Q: The target is a YcfA family protein: MKLPVLKAKDVIATLEKLGFQVDHVTGSHYIMRHPDGRRAVVPCHANKDVKQGVLRSIIRQAGINLEEFKKLV

The starting binder is an antibody Fv, numbered sequentially along each chain: VH: QVQLVESGGGVVRPGRSLRLSCAASGFTFSDYEMNWVRQAPGKGLEWVAYIMFTGRLIYYRDSVKGRFTISRDDSKNTLYLQMNSLRTEDTAVYYCARNDYPSSDDEDGEDGLRVWGLGTTVTVSS VL: DIVMTQSPLSLSVTPGEPASISCRSSQSLVDIDGDNFLDWYLQKPGHSPQLLIYLASNRASGVPDRFSGSGSGTEYTLKISRVEAEDVGVYYCMQTLQGPLTFGQGTKLEIK

Here is the predicted structure of the unmutated complex.
């Protein structure tokens, strides 16, 4: 139901633990890529938490469930 | 108060090296992307290098690739520019600048290079 | 690399009159959210650059409302509704969409 409250850099760090790497940035969006072809887009707003709906989308793009994501936070 | 202070500029001959520092204060340095921007005497602004807040993504202008290295030390709140194999074309005032990100609020989340230092002068001459 | 082209490169304006500066990009500066990643900066004589406009049309804190930005895609304009003596300096557009970041050539504004 409720996702953890995270800043963009925490989300990026969690995705890196899953094997994603920062590929490039476009505007305020970091494009994360995994060697297996998965992509996740992380919007970054300094000093602000990632909105819950956006975080839910990122977790879906990463191809894992909330429980797996939380363990790596 | 938010502040950036550059140092390390000087006069050197071509082929030599300099290391610029940018000391940050008044904000959480590790949350921000940083840039170096330079301006040759009487000329326009020229972006030089960018570093992501994690340090994992770095961009350079083509004319400095392989010669300049941007880095950051978040424990010291300091941005660096190592400048090797300096050329007369590198003569400029060097500014460090903080990227801000888009925000839906009118608080400190304004986009753009919002915070600039006063610059440090690098002169490369024979 | 995204090339930024400003025009004119120099303006001489009578105080109280309007001024307009154009900036064109070699490719669209619009991101997936529809924002235009184009900033305007002013460098007053002897000073560091200062942000005027971000995301094409938003005034930075402390910037007078006589400054306005507009445009989208590849064409952008900075307007000053009534030029004042303190507006003297060099104006730059810069794209912030992707690295390497690039500035326009600058537009020098002078008072007649």

Where do they meet?

A: The site centers on the target's strands and loop from Val22 to Tyr30, along with helix residues Lys9, Ile12 and Glu16 and a loop around His45. All structures and shifts in binding here are computed, not measured.

Q: Heavy-chain Met52 rests against target Val22 and Tyr30. In the first round, does leucine in its place push predicted affinity up or down?

A: Far down, and no reliable bound pose emerges. Leucine is also hydrophobic, so its branched shape may be a poor substitute for flexible methionine here.

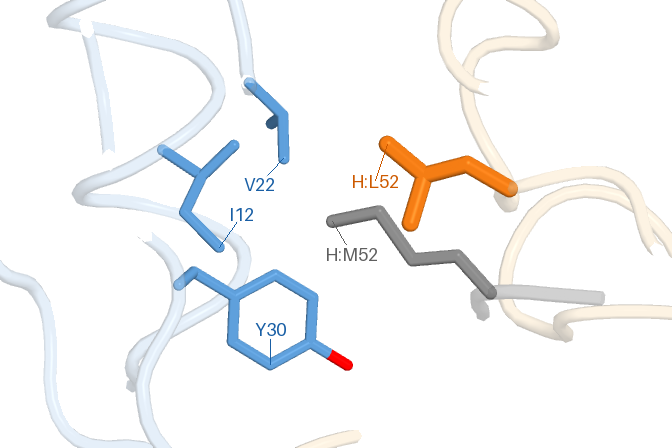
Leucine (orange) in place of heavy-chain Met52 (gray), with target Ile12, Val22 and Tyr30 (blue). Throughout, dashed lines are the polar contacts of just the one model drawn; the text goes by what most predictions agree on, which may be fewer bonds.

Q: Light-chain Thr96 grazes target Gly27. Relative to the running best, would serine there be expected to raise or lower binding?

A: Neither, most likely, so threonine stays. Serine grazes Gly27 too, suggesting that threonine's methyl group contributes little.

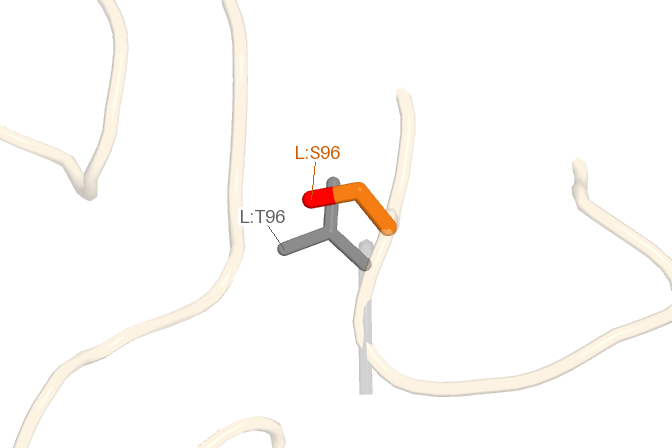
Serine in place of light-chain Thr96, with no target residue near enough to draw.

Q: Heavy-chain Tyr59 lies against target Val25 and hydrogen-bonds to its backbone. Does phenylalanine in its place hurt binding?

A: Yes, it is predicted to. The pose is uncertain, but phenylalanine lacks the hydroxyl that makes that bond, a plausible cause.

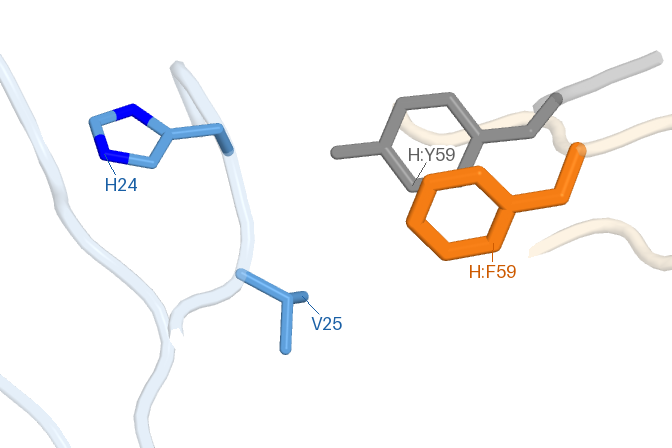
Phenylalanine in place of heavy-chain Tyr59, with target His24 and Val25.

Q: Light-chain Leu97 touches target Thr26 and shares a backbone-to-backbone hydrogen bond with target Gly27. Does isoleucine there move predicted affinity up or down?

A: Neither direction, it seems, and leucine stays. The Thr26 contact goes, but the hydrogen bond survives, probably because it needs no particular side chain.

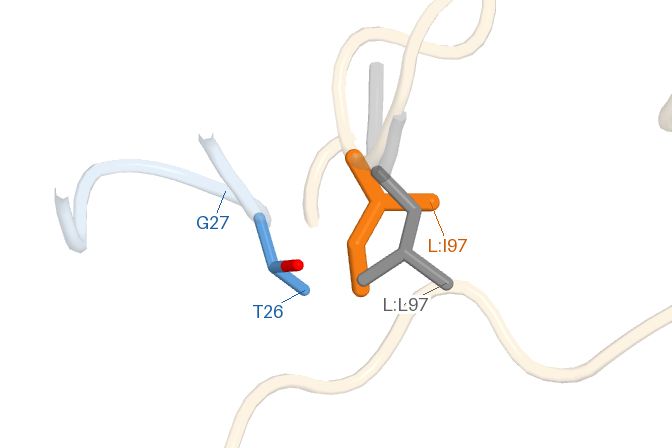
Isoleucine in place of light-chain Leu97, with target Thr26 and Gly27.

Q: Light-chain Asp31 only brushes target His29. Would asparagine in its place be expected to raise or lower binding?

A: Lower it, most likely, and the pose becomes uncertain. The negative charge may matter, though so faint a contact doesn't explain the loss.

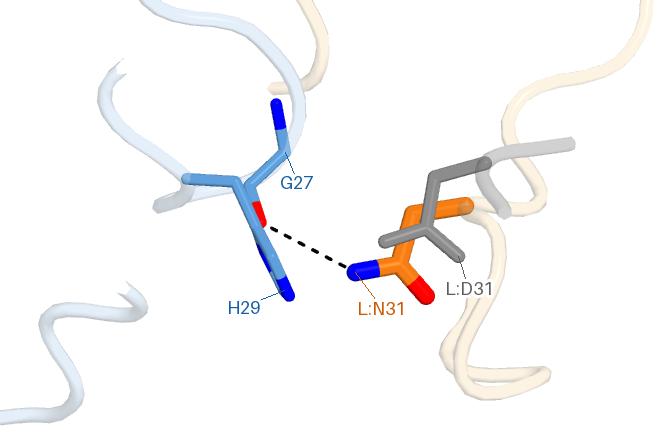
Asparagine in place of light-chain Asp31, with target Gly27 and His29.

Q: Heavy-chain Phe53 nestles against target Lys9, Tyr30 and Cys44. Does alanine there hurt binding?

A: Yes, predicted binding falls sharply, with no dependable pose. A methyl group presumably cannot cover the surface that the ring spans.

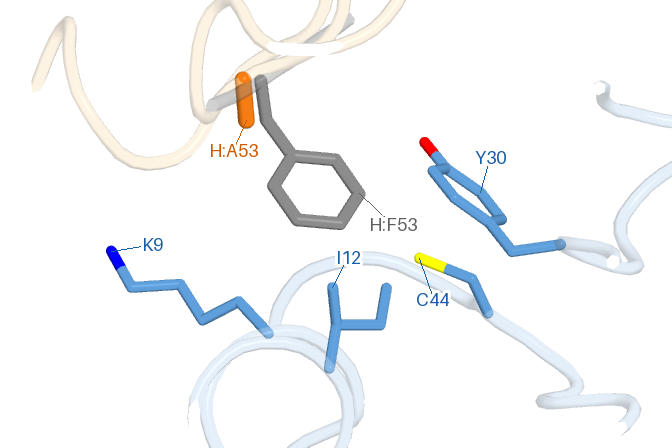
Alanine in place of heavy-chain Phe53, with target Lys9, Ile12, Tyr30 and Cys44.

Q: Heavy-chain Asp31 forms a salt bridge with target Lys9. Which way does glutamine in its place push predicted affinity?

A: Far down. The binder cannot be placed with confidence, but a neutral amide cannot form a salt bridge, which is the likely cost.

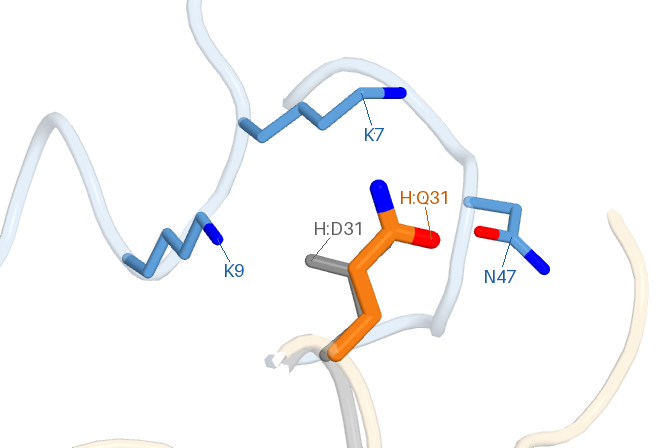
Glutamine in place of heavy-chain Asp31, overlaid on the earlier design's pose, with target Lys7, Lys9 and Asn47.

Q: Heavy-chain Ser103 skims target His45 and Lys48. Would aspartate there be expected to raise or lower binding?

A: Raise it, most likely, and this becomes the running best. Aspartate settles against Lys48, where its negative charge probably suits the positive lysine.

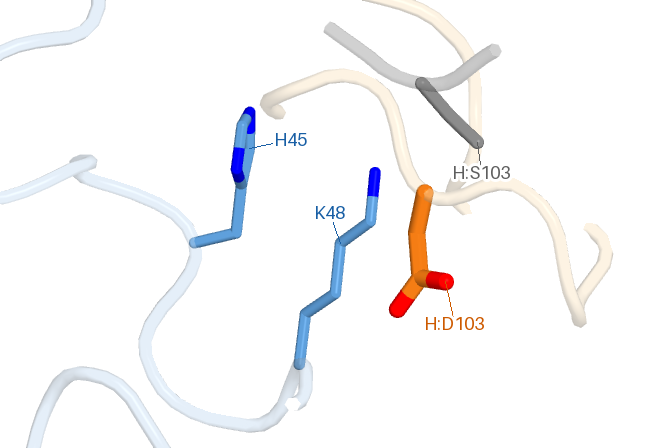
Aspartate in place of heavy-chain Ser103, with target His45 and Lys48.

Q: Heavy-chain Tyr59 still touches target Val25 and bonds to its backbone. Does phenylalanine there hurt this running best?

A: Yes, predicted binding drops again, so tyrosine stays. The ring only grazes target His24 and Val25, and light-chain Leu97 loses contact with target Thr26. The missing hydrogen bond may be what holds the ring close.

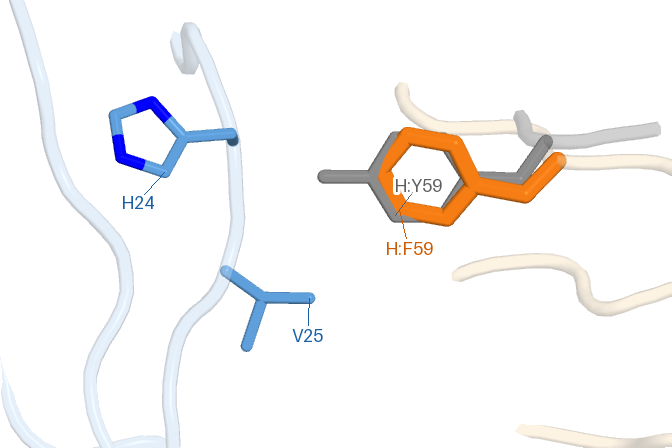
Phenylalanine in place of heavy-chain Tyr59, with target His24 and Val25.

Q: Heavy-chain Leu57 lies along target Val22, His24 and Val25. Does tryptophan in its place send predicted affinity up or down?

A: Steeply down, leaving no trustworthy pose. The double ring is probably too bulky to fit against this strand.

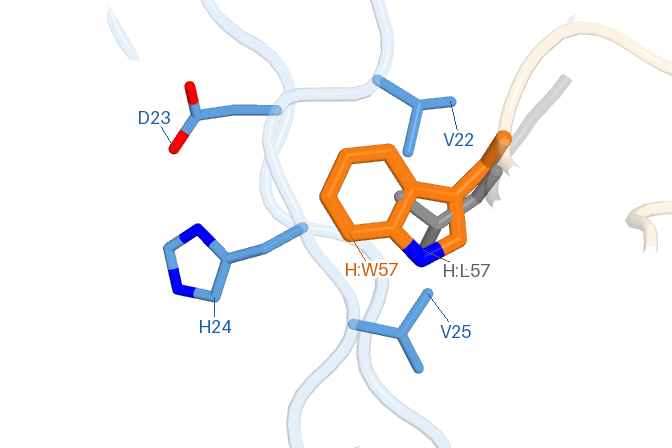
Tryptophan in place of heavy-chain Leu57, with target Val22, Asp23, His24 and Val25.

Q: Light-chain Phe37 covers target Gly27 and Ser28. Would histidine there be expected to raise or lower binding?

A: It would likely leave binding about unchanged, so phenylalanine stays. Histidine covers the same pair, although light-chain Leu97 slips off target Thr26. Either flat ring seems to suit this loop.

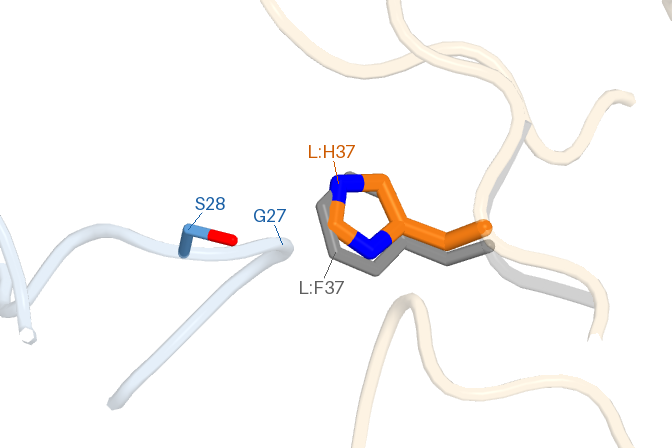
Histidine in place of light-chain Phe37, with target Gly27 and Ser28.

Q: Heavy-chain Tyr50 makes only glancing contact with target Val25 and Tyr30. Does histidine in its place hurt binding?

A: Yes, the predicted loss is large, and the pose is unresolved. Those slight contacts don't account for it; perhaps tyrosine braces neighboring binder residues.

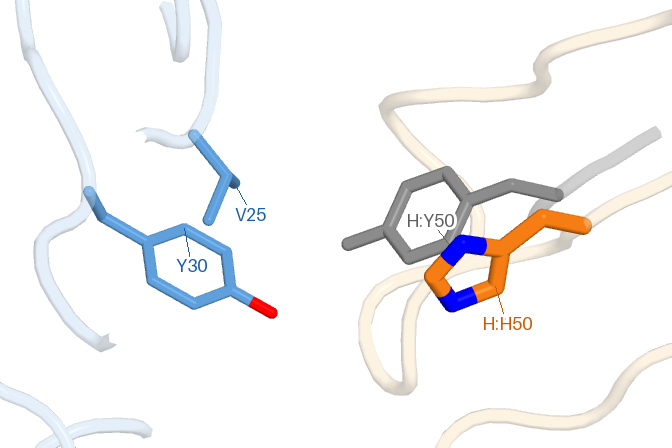
Histidine in place of heavy-chain Tyr50, with target Val25 and Tyr30.

Q: Heavy-chain Glu33 presses against target Tyr30 and hydrogen-bonds to it. Does aspartate there push predicted affinity up or down?

A: Far up, and the change joins heavy-chain Asp103 in the running best. Aspartate keeps the hydrogen bond without the packing. Heavy-chain Tyr101 gains a backbone hydrogen bond to target His45, heavy-chain Asp103 also meets that histidine, and heavy-chain Pro102 meets target Ser28. Meanwhile, light-chain Asp33 loses its hydrogen bond to target His29, and light-chain Leu97 its contact with target Thr26. The shorter acid may let the third heavy-chain binding loop sit closer.

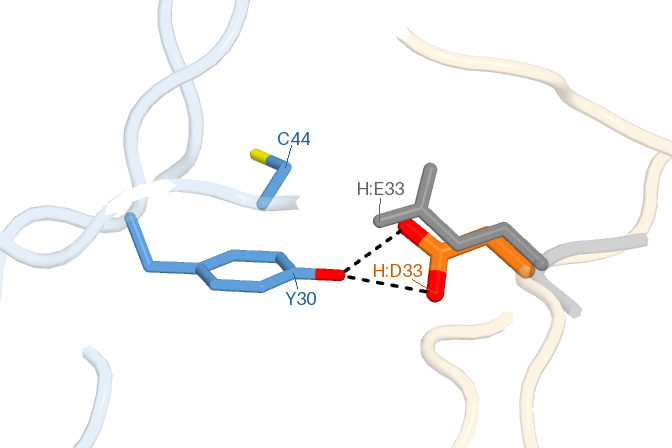
Aspartate in place of heavy-chain Glu33, with target Tyr30 and Cys44.

Q: Heavy-chain Met52 still sits against target Val22 and Tyr30. Would phenylalanine in its place be expected to raise or lower binding?

A: Lower it greatly, most likely, with no reliable pose. Taken with leucine, this suggests that the space needs a slender, flexible side chain.

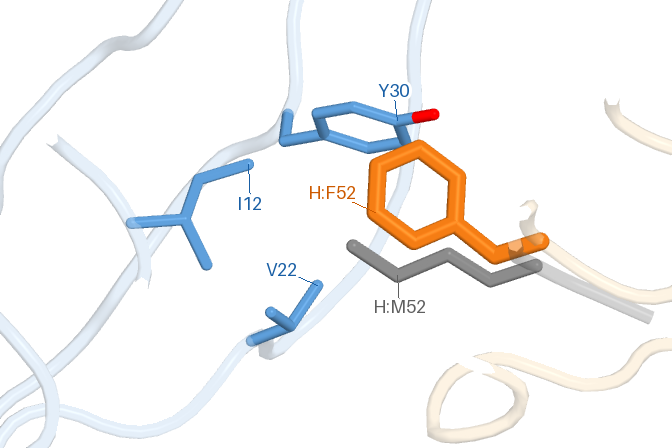
Phenylalanine in place of heavy-chain Met52, overlaid on the earlier design's pose, with target Ile12, Val22 and Tyr30.

Q: Heavy-chain Pro102 touches target Ser28, and its backbone hydrogen-bonds to target His45. Does tyrosine there hurt binding?

A: No, it is predicted to help, and it is carried forward. The backbone bond remains while the Ser28 contact goes. Heavy-chain Asp108 gains a salt bridge with target Lys48, and the bridge to target Lys51 passes from heavy-chain Asp105 to its neighbor Asp106. Replacing rigid proline may let the loop present its acids better.

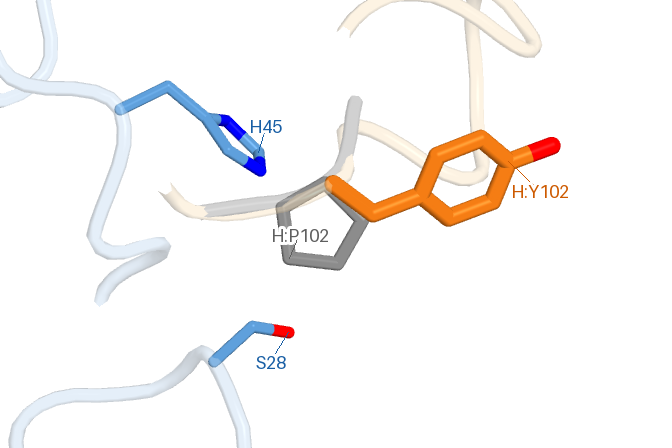
Tyrosine in place of heavy-chain Pro102, with target Ser28 and His45.

Q: Light-chain Thr96 still just brushes target Gly27. In this round, does serine in its place move predicted affinity up or down?

A: Again neither, it seems, and threonine stays. Serine makes the same faint contact, so the methyl group still appears dispensable.

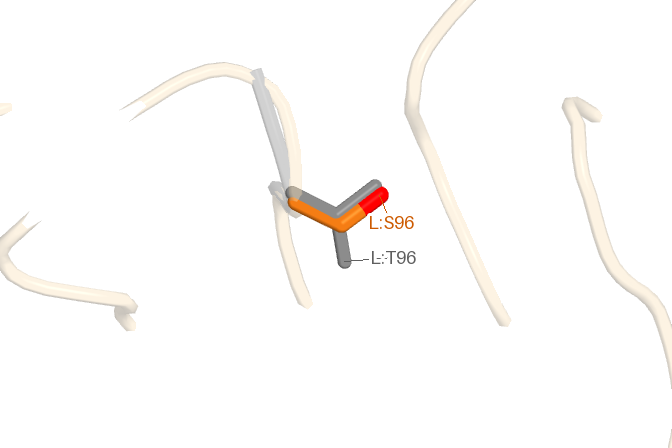
Serine in place of light-chain Thr96, with no target residue near enough to draw.

Q: Heavy-chain Phe53 now contacts target Lys9, Ile12, Tyr30 and Ala46. Would alanine there be expected to raise or lower binding?

A: Lower it, most likely. Alanine makes no lasting contact, and heavy-chain Asp31 loses its salt bridge with target Lys9. Heavy-chain Arg56 comes to rest on target Ile12 and Val22, apparently without making up for the ring.

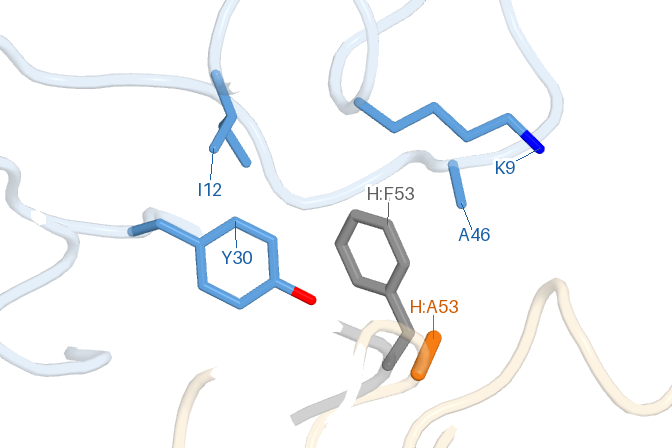
Alanine in place of heavy-chain Phe53, with target Lys9, Ile12, Tyr30 and Ala46.

Q: Heavy-chain Tyr50 now leans on target Val25. Does isoleucine in its place hurt binding?

A: Yes, predicted binding falls a long way. Isoleucine keeps no consistent hold on the target, and heavy-chain Met52 shifts from target Val22 to Val25. Heavy-chain Tyr59 loses its bond to the Val25 backbone, and heavy-chain Asp103 its salt bridge with target Lys48. As with histidine, a smaller residue may fail to support its neighbors.

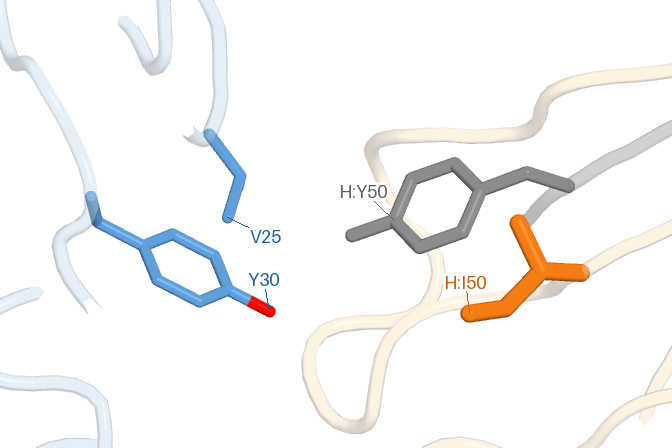
Isoleucine in place of heavy-chain Tyr50, with target Val25 and Tyr30.

Q: Which design ranks best overall?

A: The one with aspartate in place of Glu33, tyrosine in place of Pro102 and aspartate in place of Ser103, all heavy-chain changes. It is predicted to bind far better than the start, and its interface is modelled with confidence.

Its sequence is: VH: QVQLVESGGGVVRPGRSLRLSCAASGFTFSDYDMNWVRQAPGKGLEWVAYIMFTGRLIYYRDSVKGRFTISRDDSKNTLYLQMNSLRTEDTAVYYCARNDYYDSDDEDGEDGLRVWGLGTTVTVSS VL: DIVMTQSPLSLSVTPGEPASISCRSSQSLVDIDGDNFLDWYLQKPGHSPQLLIYLASNRASGVPDRFSGSGSGTEYTLKISRVEAEDVGVYYCMQTLQGPLTFGQGTKLEIK

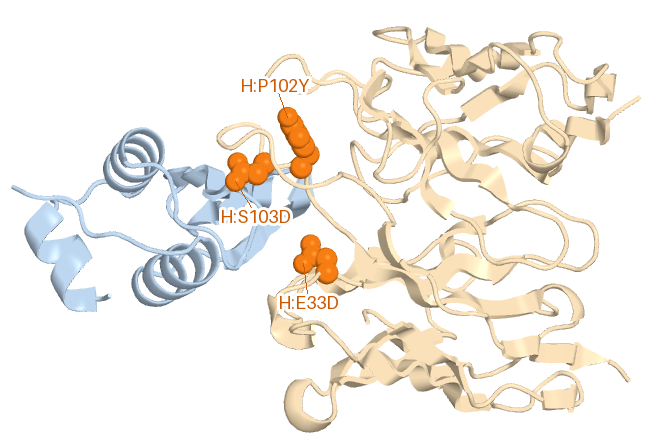
The whole final complex, with the target pale blue, the binder pale orange and side chains that differ from the start as orange spheres.

Q: What does this target want from a binder?

A: The predictions favor closely fitted hydrophobic side chains over target Ile12, Val22, Val25 and Tyr30. On the heavy chain, that means flexible Met52, aromatic Tyr50 and Phe53, medium-sized Leu57, and Tyr59 with its hydroxyl.

Around these they favor heavy-chain acids: Asp31 for target Lys9, the short Asp33 for target Tyr30, and Asp103, Asp106 and Asp108 for target Lys48 and Lys51, in a loop carrying Tyr102. Heavy-chain Arg56 pairs with target Glu16, though no change tests it.

Light-chain Phe37, Thr96 and Leu97 tolerate similar residues without predicted gain. The predictions argue against neutralizing Asp31 on either chain, removing the hydroxyl of heavy-chain Tyr59, or altering the size and shape of the central hydrophobic side chains.